Client: How can a small helical binder hold a surface where greasy side chains sit among charges and exposed backbone? My target is chloroplast 50S ribosomal protein L9 from Florideophyceae, possibly just one domain.

Target: MKKNIPIIIKKTHAHLGNKGEIKVVSLGYASNYLIPNNIAEPANRVKIKQIAIFKQNENKKQIENQTIASRTKTYLDNIIKISIKKKSSQNQQIFGKISEKDIIEKIYMITGEKLQKRQVIIPEIKNTGIYNIKVKLAENLETLIKLQILPDCC

Starting binder: SYMMMARRVLRAIKDPDSPYEDVPRLVIKLLRMVFDEMSAIKRKGDKSKRARRRLRELRRYKRMAMRLFALLRERWEQ

In silico complex, binder last:
Amino acid sequence: MKKNIPIIIKKTHAHLGNKGEIKVVSLGYASNYLIPNNIAEPANRVKIKQIAIFKQNENKKQIENQTIASRTKTYLDNIIKISIKKKSSQNQQIFGKISEKDIIEKIYMITGEKLQKRQVIIPEIKNTGIYNIKVKLAENLETLIKLQILPDCC
Amino acid sequence: SYMMMARRVLRAIKDPDSPYEDVPRLVIKLLRMVFDEMSAIKRKGDKSKRARRRLRELRRYKRMAMRLFALLRERWEQ
């Protein structure tokens, strides 16, 4: 009699799946190979339920992050520009660099949303003026904001 | 409360002495209030007629906030 059992993958395996996935395999494959080699373990109803709850919680976290990203896009699409003052020469060249940190701090003050440095893409800025800054908020969700670099006189 | 905040934003937009950076902050505060209430209704899972009506009202407030941003853009994009 040929029988299949559910198993939980303990080690990512090329043709079986990723760690933590539940698969239905033949009893012989599980008992003679997967379980003895610690590649998988038998899945009982309690463990299957626990894994489903864990995945549901991970999905909830992902949905929440997408919601926050969408709200942040709404805020950023509607601020017209942000301004940063930098020491500059009489030729309008700035001293030093414009950092992602400067932009993140300004966005936080206006929107209350804290971004990470990898989310902000800055062009090369050597002078005062107005520039377009790209902000990555999620997969396939990004926006452009205007950055005005003003001279910091005195 | 939403209408009070919207009137405050309108006054700030029309006031020539309002600092540019303060007005977007006020509109974002209004939007945050809307989004937070919408999220609270969704977390409860309330699907009653009363909840659906409130969500429609919140969408109207969201549209109002977007119109306030449009007015802000008209004033400051010159």

Consultant: It has to cover the nonpolar patches while giving the polar groups partners. Every structure and outcome here is computed, not measured. The binder's second helix lays Ile28, Leu31 and Phe35 against target Tyr75, while its Glu21, Arg32 and Asp36 form salt bridges with target Lys106, Glu113 and Arg71. Binder Tyr20, Phe69, Arg73 and Glu77 meet the target loop from Asn78 to Lys81. Each step mutates the parent, meaning the best design so far.

Client: Is R32H/W76L predicted to outperform the parent at binding?

Consultant: No, it is predicted to underperform badly. Arg32, in the second helix, hydrogen-bonds to the backbone of target Thr111 besides pairing with Glu113; Trp76, in the third, grazes target Ile80. The variant has no reliable modelled placement. Shorter, mostly neutral histidine probably cannot replace arginine, but the mutations come together, so blame is uncertain.

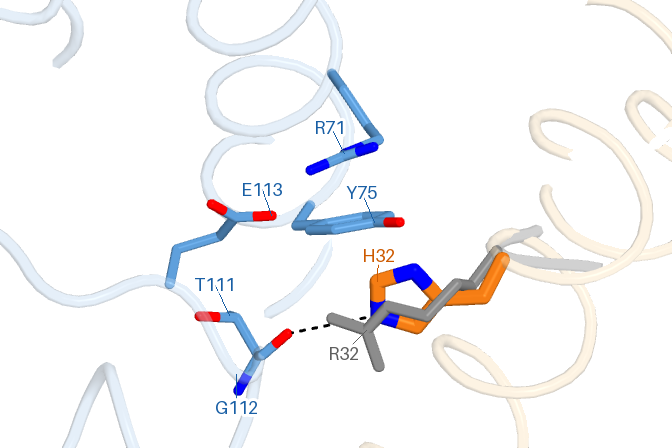
R32H near target Arg71, Tyr75, Thr111, Gly112 and Glu113, with the old side chain gray, the new one orange and target residues blue. In every panel, a dashed line is a polar contact in that particular model; the text goes by what most predictions agree on, which may be fewer bonds.

Client: Could D15N cost the binder some of its predicted grip?

Consultant: No, the modelled grip stays about as before. This binder loop position makes no lasting target contact as aspartate or asparagine, so its charge appears unimportant.

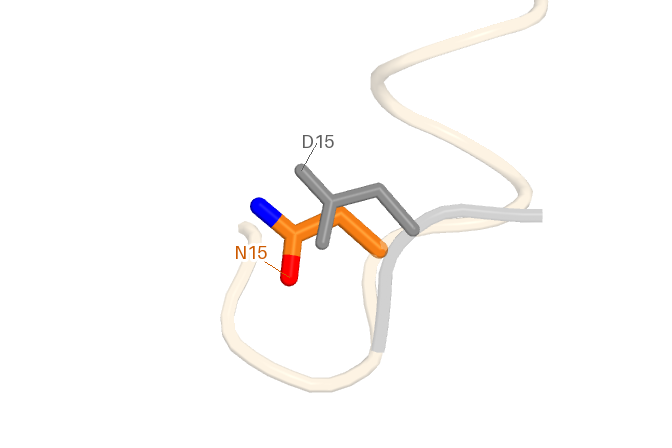
D15N, with no target residue close enough to draw.

Client: Should we expect R52Q to give the target a stronger partner?

Consultant: No, an equivalent one is predicted. Neither arginine nor glutamine engages the target from this part of the third helix, so no interface pairing is lost.

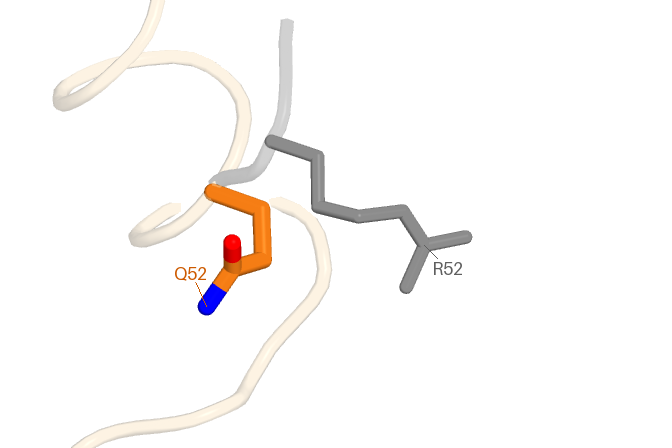
R52Q, with no target residue in range.

Client: Does V9I/P24I beat the parent in predicted binding?

Consultant: Yes, by a large computed margin, and it becomes the parent. Position 9, in the first helix, stays off the interface. In the second helix, Pro24 brushes target Ile79, whereas Ile24 lightly touches Asn78, Ile79 and Ile110. Binder Ile28 now packs against target Ile79 and Arg25 against Ile110, while Glu21 hydrogen-bonds to the backbone of target Ser83. Replacing proline may seat the helix better on this greasy patch, though neither mutation is tested alone.

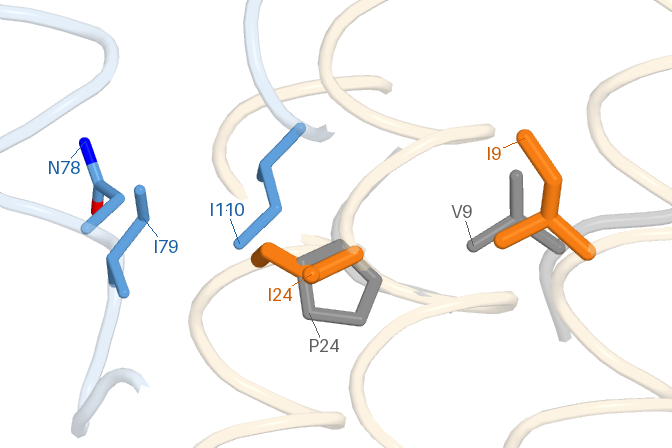
P24I and V9I, with target Asn78, Ile79 and Ile110.

Client: Could I28T/R73Q loosen the modelled grip?

Consultant: Yes, the predicted grip loosens sharply. Thr28 keeps target Tyr75 and Thr111 but loses Ile79. Gln73, in the third helix, still lies against target Ile80 but gives up arginine's hydrogen bond to Asn78. The bond from binder Glu21 to target Ser83 also goes. A smaller, polar residue at 28 plausibly covers the patch poorly, although this pair cannot prove it.

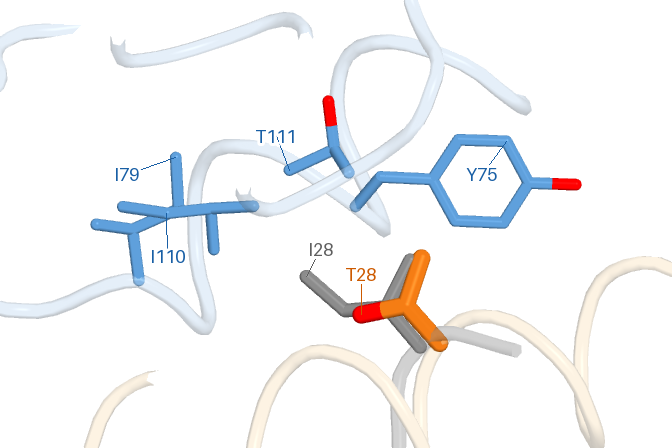
I28T beside target Tyr75, Ile79, Ile110 and Thr111.

Client: Can you check whether F35E/D36S makes a stronger predicted partner?

Consultant: It makes a weaker one in the predictions. Glu35 trades the ring's packing on target Arg71 and Tyr75 for a hydrogen bond to Tyr75. Ser36 loses the salt bridge to Arg71, and binder Ile28 slips off target Ile79. Leaving that arginine unpaired may be the cost, but either mutation could contribute.

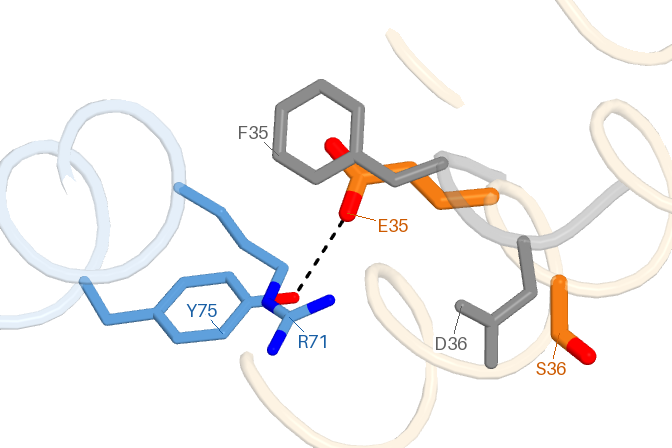
F35E and D36S with target Arg71 and Tyr75.

Client: Is the P19E variant expected to outperform the parent?

Consultant: Yes, it is predicted to bind better, so Glu19 joins Ile9 and Ile24 in the parent. Neither proline nor glutamate holds a steady target contact from this binder loop, so contacts do not explain the gain. Altered loop flexibility or overall charge might.

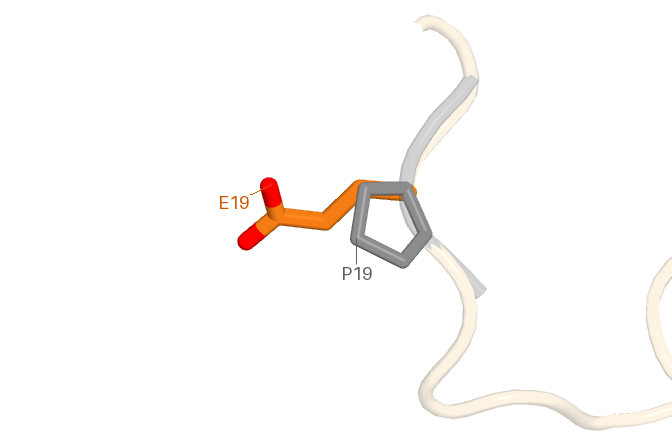
P19E, with no target residue near enough to show.

Client: Might I24L cost some of the computed grip?

Consultant: No, the predicted grip is much the same. Leucine rests against target Ile79 and Ile110, which isoleucine only skims along with Asn78. Either greasy shape seems acceptable, and the parent keeps Ile24.

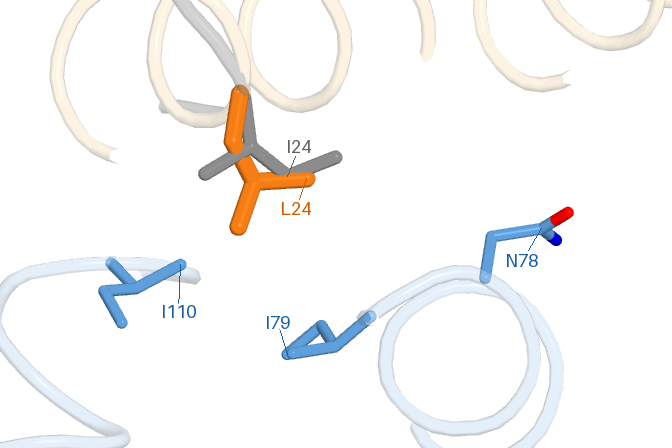
I24L near target Asn78, Ile79 and Ile110.

Client: Would R73S/E77A give the target a stronger partner in the models?

Consultant: No, a comparable one is predicted. Both shortened side chains, near the binder's C-terminus, retain only glancing contact with target Ile80, and the hydrogen bond to Asn78 disappears. Binder Glu21 gains packing on target Ile110. That lost bond looks dispensable, which points toward I28T as the likelier problem in I28T/R73Q.

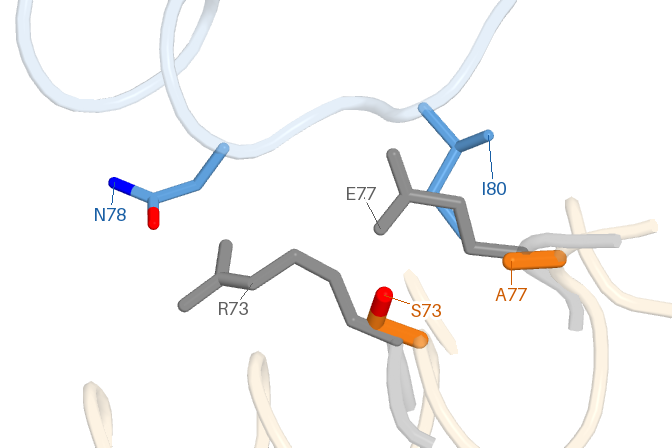
R73S and E77A with target Asn78 and Ile80.

Client: Does I24Q/M66E outdo the parent in computed binding?

Consultant: No, it falls far behind in the predictions. Gln24 packs against target Ile79 and Ile110, placing an amide on nonpolar surface. In the third helix, Glu66 loses methionine's light contact with target Thr74 and Asn78. Binder Trp76 settles onto target Ile80 and Lys81, but Tyr20 loses its hydrogen bond to the Ile80 backbone and Asp36 its salt bridge to Arg71. Either added polar group could be unsettling the interface.

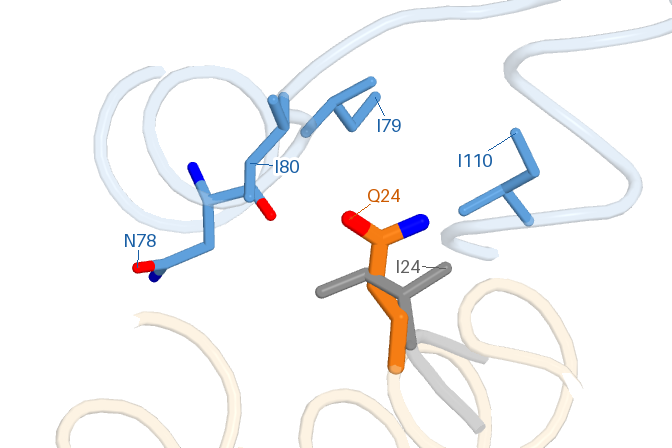
I24Q near target Asn78, Ile79, Ile80 and Ile110.

Client: Could E77Q weaken the predicted hold?

Consultant: No, the modelled hold is essentially unchanged. Glutamine leans on target Ile80 from the binder's tail just as glutamate does, suggesting that this contact needs no charge.

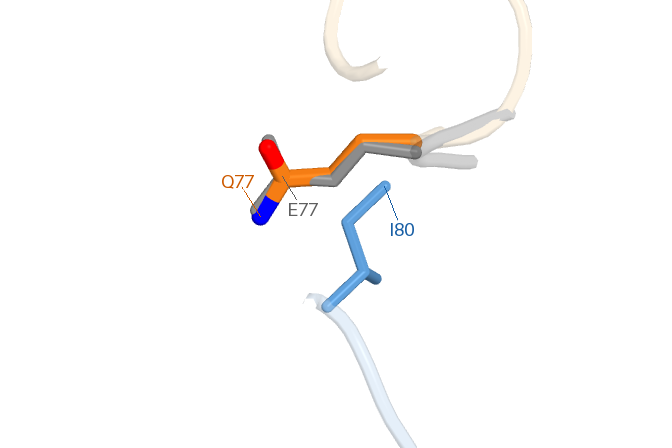
E77Q beside target Ile80.

Client: Is F35Y expected to make a stronger partner?

Consultant: No, an equivalent one, as computed. Tyrosine preserves the packing on target Arg71 and Tyr75, though the hydrogen bond from Phe35's backbone to Arg71 is absent. The extra hydroxyl finds no evident partner.

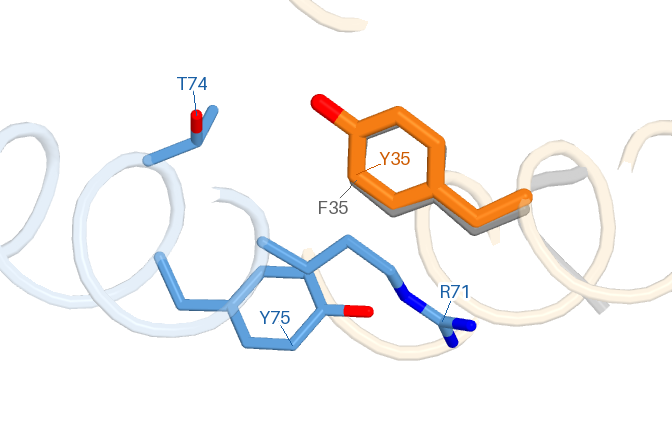
F35Y with target Arg71, Thr74 and Tyr75.

Client: Does F35D outperform the parent in the binding predictions?

Consultant: No, they are predicted to perform alike. Aspartate gives up packing on target Tyr75 but hydrogen-bonds to it, and both packs against and forms a salt bridge with Arg71. Polar pairing apparently compensates for the ring. That makes D36S more suspect in F35E/D36S, although glutamate need not behave like aspartate.

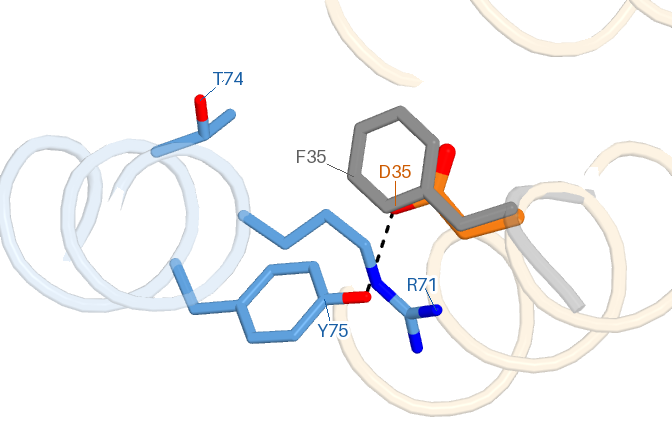
F35D with target Arg71, Thr74 and Tyr75.

Client: Could S39E cost the binder any modelled grip?

Consultant: No, the expected grip stays about level. Further along the second helix, serine's hydrogen bond to target Arg71 becomes a salt bridge, with packing against Thr67 and Arg71. Binder Arg32 also gains a hydrogen bond to the backbone of target Gly112. With binder Asp36 already pairing with Arg71, another acid may add little.

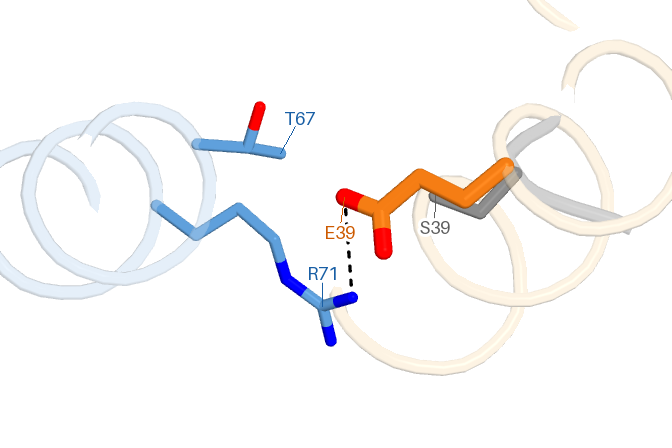
S39E near target Thr67 and Arg71.

Client: Can you tell me whether R25Y/R73K offers a stronger predicted partner?

Consultant: The predictions give an equally good one. In the second helix, Arg25 only brushes target Met109 and Ile110, while Tyr25 packs against Ile110. Lys73 keeps target Ile80 but drops the hydrogen bond to Asn78. Both positions seem tolerant, unless a gain and a loss cancel.

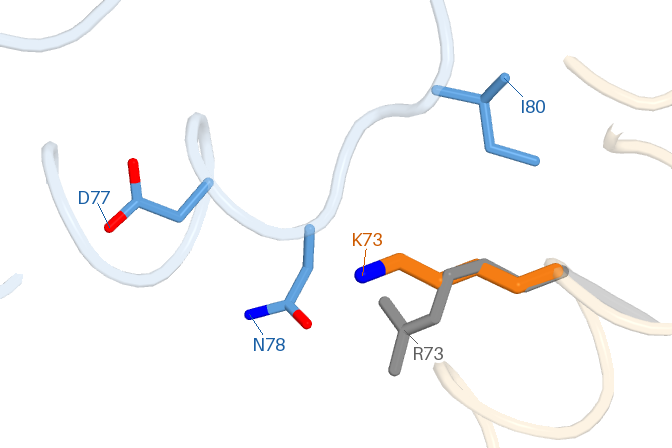
R73K with target Asp77, Asn78 and Ile80.

Client: Is F35W/F69Q predicted to bind better than the parent?

Consultant: No, it is predicted to do much worse. Trp35 adds target Thr74 to its packing on Arg71 and Tyr75, but loses the backbone hydrogen bond to Arg71. Gln69, in the third helix, stays against target Asn78 and hydrogen-bonds to the backbone of target Asp77. Despite other new contacts, binder Ile28 leaves target Ile79. The larger ring may displace the helix, or losing Phe69 may weaken the binder's own packing.

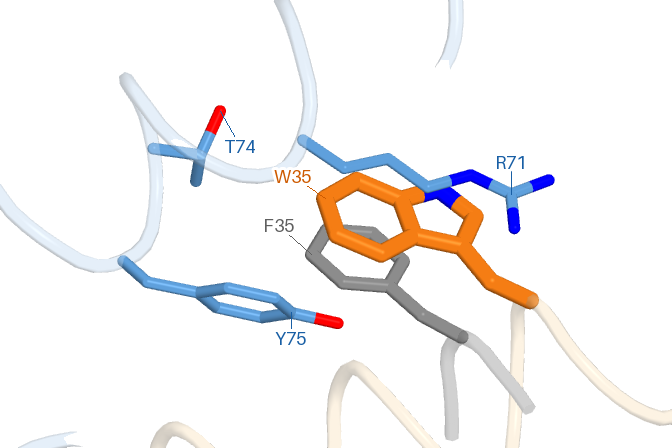
F35W with target Arg71, Thr74 and Tyr75.

Client: Could L31W/D36S reduce the expected grip?

Consultant: Yes, the predicted grip loosens greatly. Leu31 packs on target Tyr75; tryptophan reaches Thr74 too, but binder Phe35 loses Tyr75 and Ile28 loses Ile79. Ser36 again forfeits the salt bridge to target Arg71. Crowding and the missing charge are both plausible causes, and this step cannot separate them.

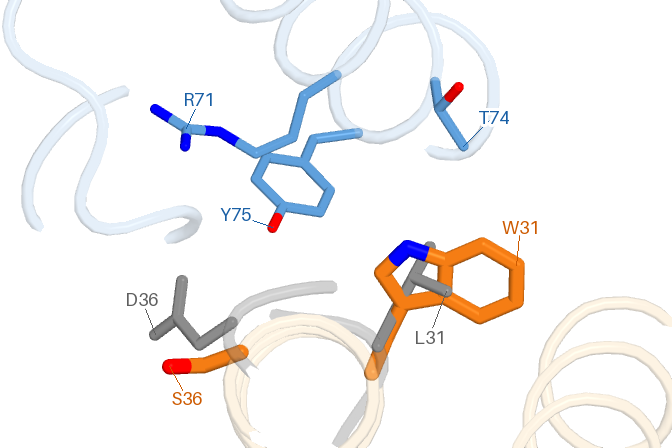
L31W and D36S with target Arg71, Thr74 and Tyr75.

Client: Which design comes out best overall?

Consultant: The one carrying V9I/P19E/P24I. Its interface is modelled with confidence, and it is predicted to bind far better than the starting design.

Final binder: SYMMMARRILRAIKDPDSEYEDVIRLVIKLLRMVFDEMSAIKRKGDKSKRARRRLRELRRYKRMAMRLFALLRERWEQ

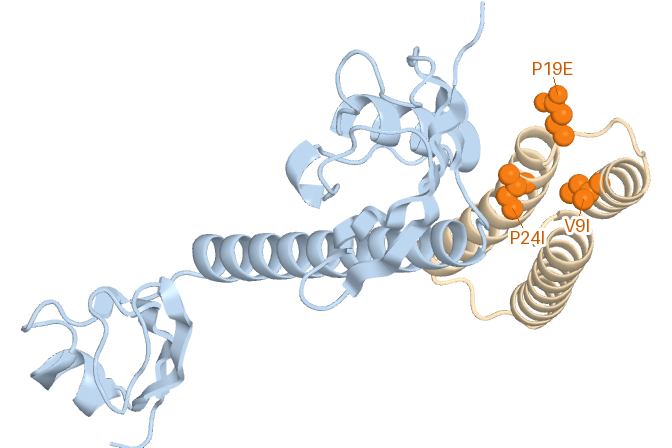
The whole final complex, with the target pale blue, the binder pale orange and side chains that differ from the start as orange spheres.

Client: What does this target want from a binder?

Consultant: The predictions favor a helix with medium-sized hydrophobic side chains over target Tyr75, Ile79 and Ile110: isoleucine or leucine at binder position 24, along with Ile28 and Leu31. Position 35 accepts phenylalanine, tyrosine or an aspartate that pairs with target Arg71.

Around that patch, the best model uses binder Asp36 and Ser39 for target Arg71, Glu21 for Lys106, Arg32 for the Thr111 backbone, Tyr20 for the Ile80 backbone and Phe69 for Asn78. Away from direct contact, it favors glutamate over proline at binder position 19. Positions 15, 25, 39, 52, 73 and 77 appear to allow some variation.

The predictions discourage polar residues at 24 or 28, tryptophan at 31 or 35, and giving up Arg32, Asp36 or Phe69, though each warning rests on paired mutations. Several poorer variants pull binder Ile28 off target Ile79, so preserving that fit looks more useful than adding contacts around it.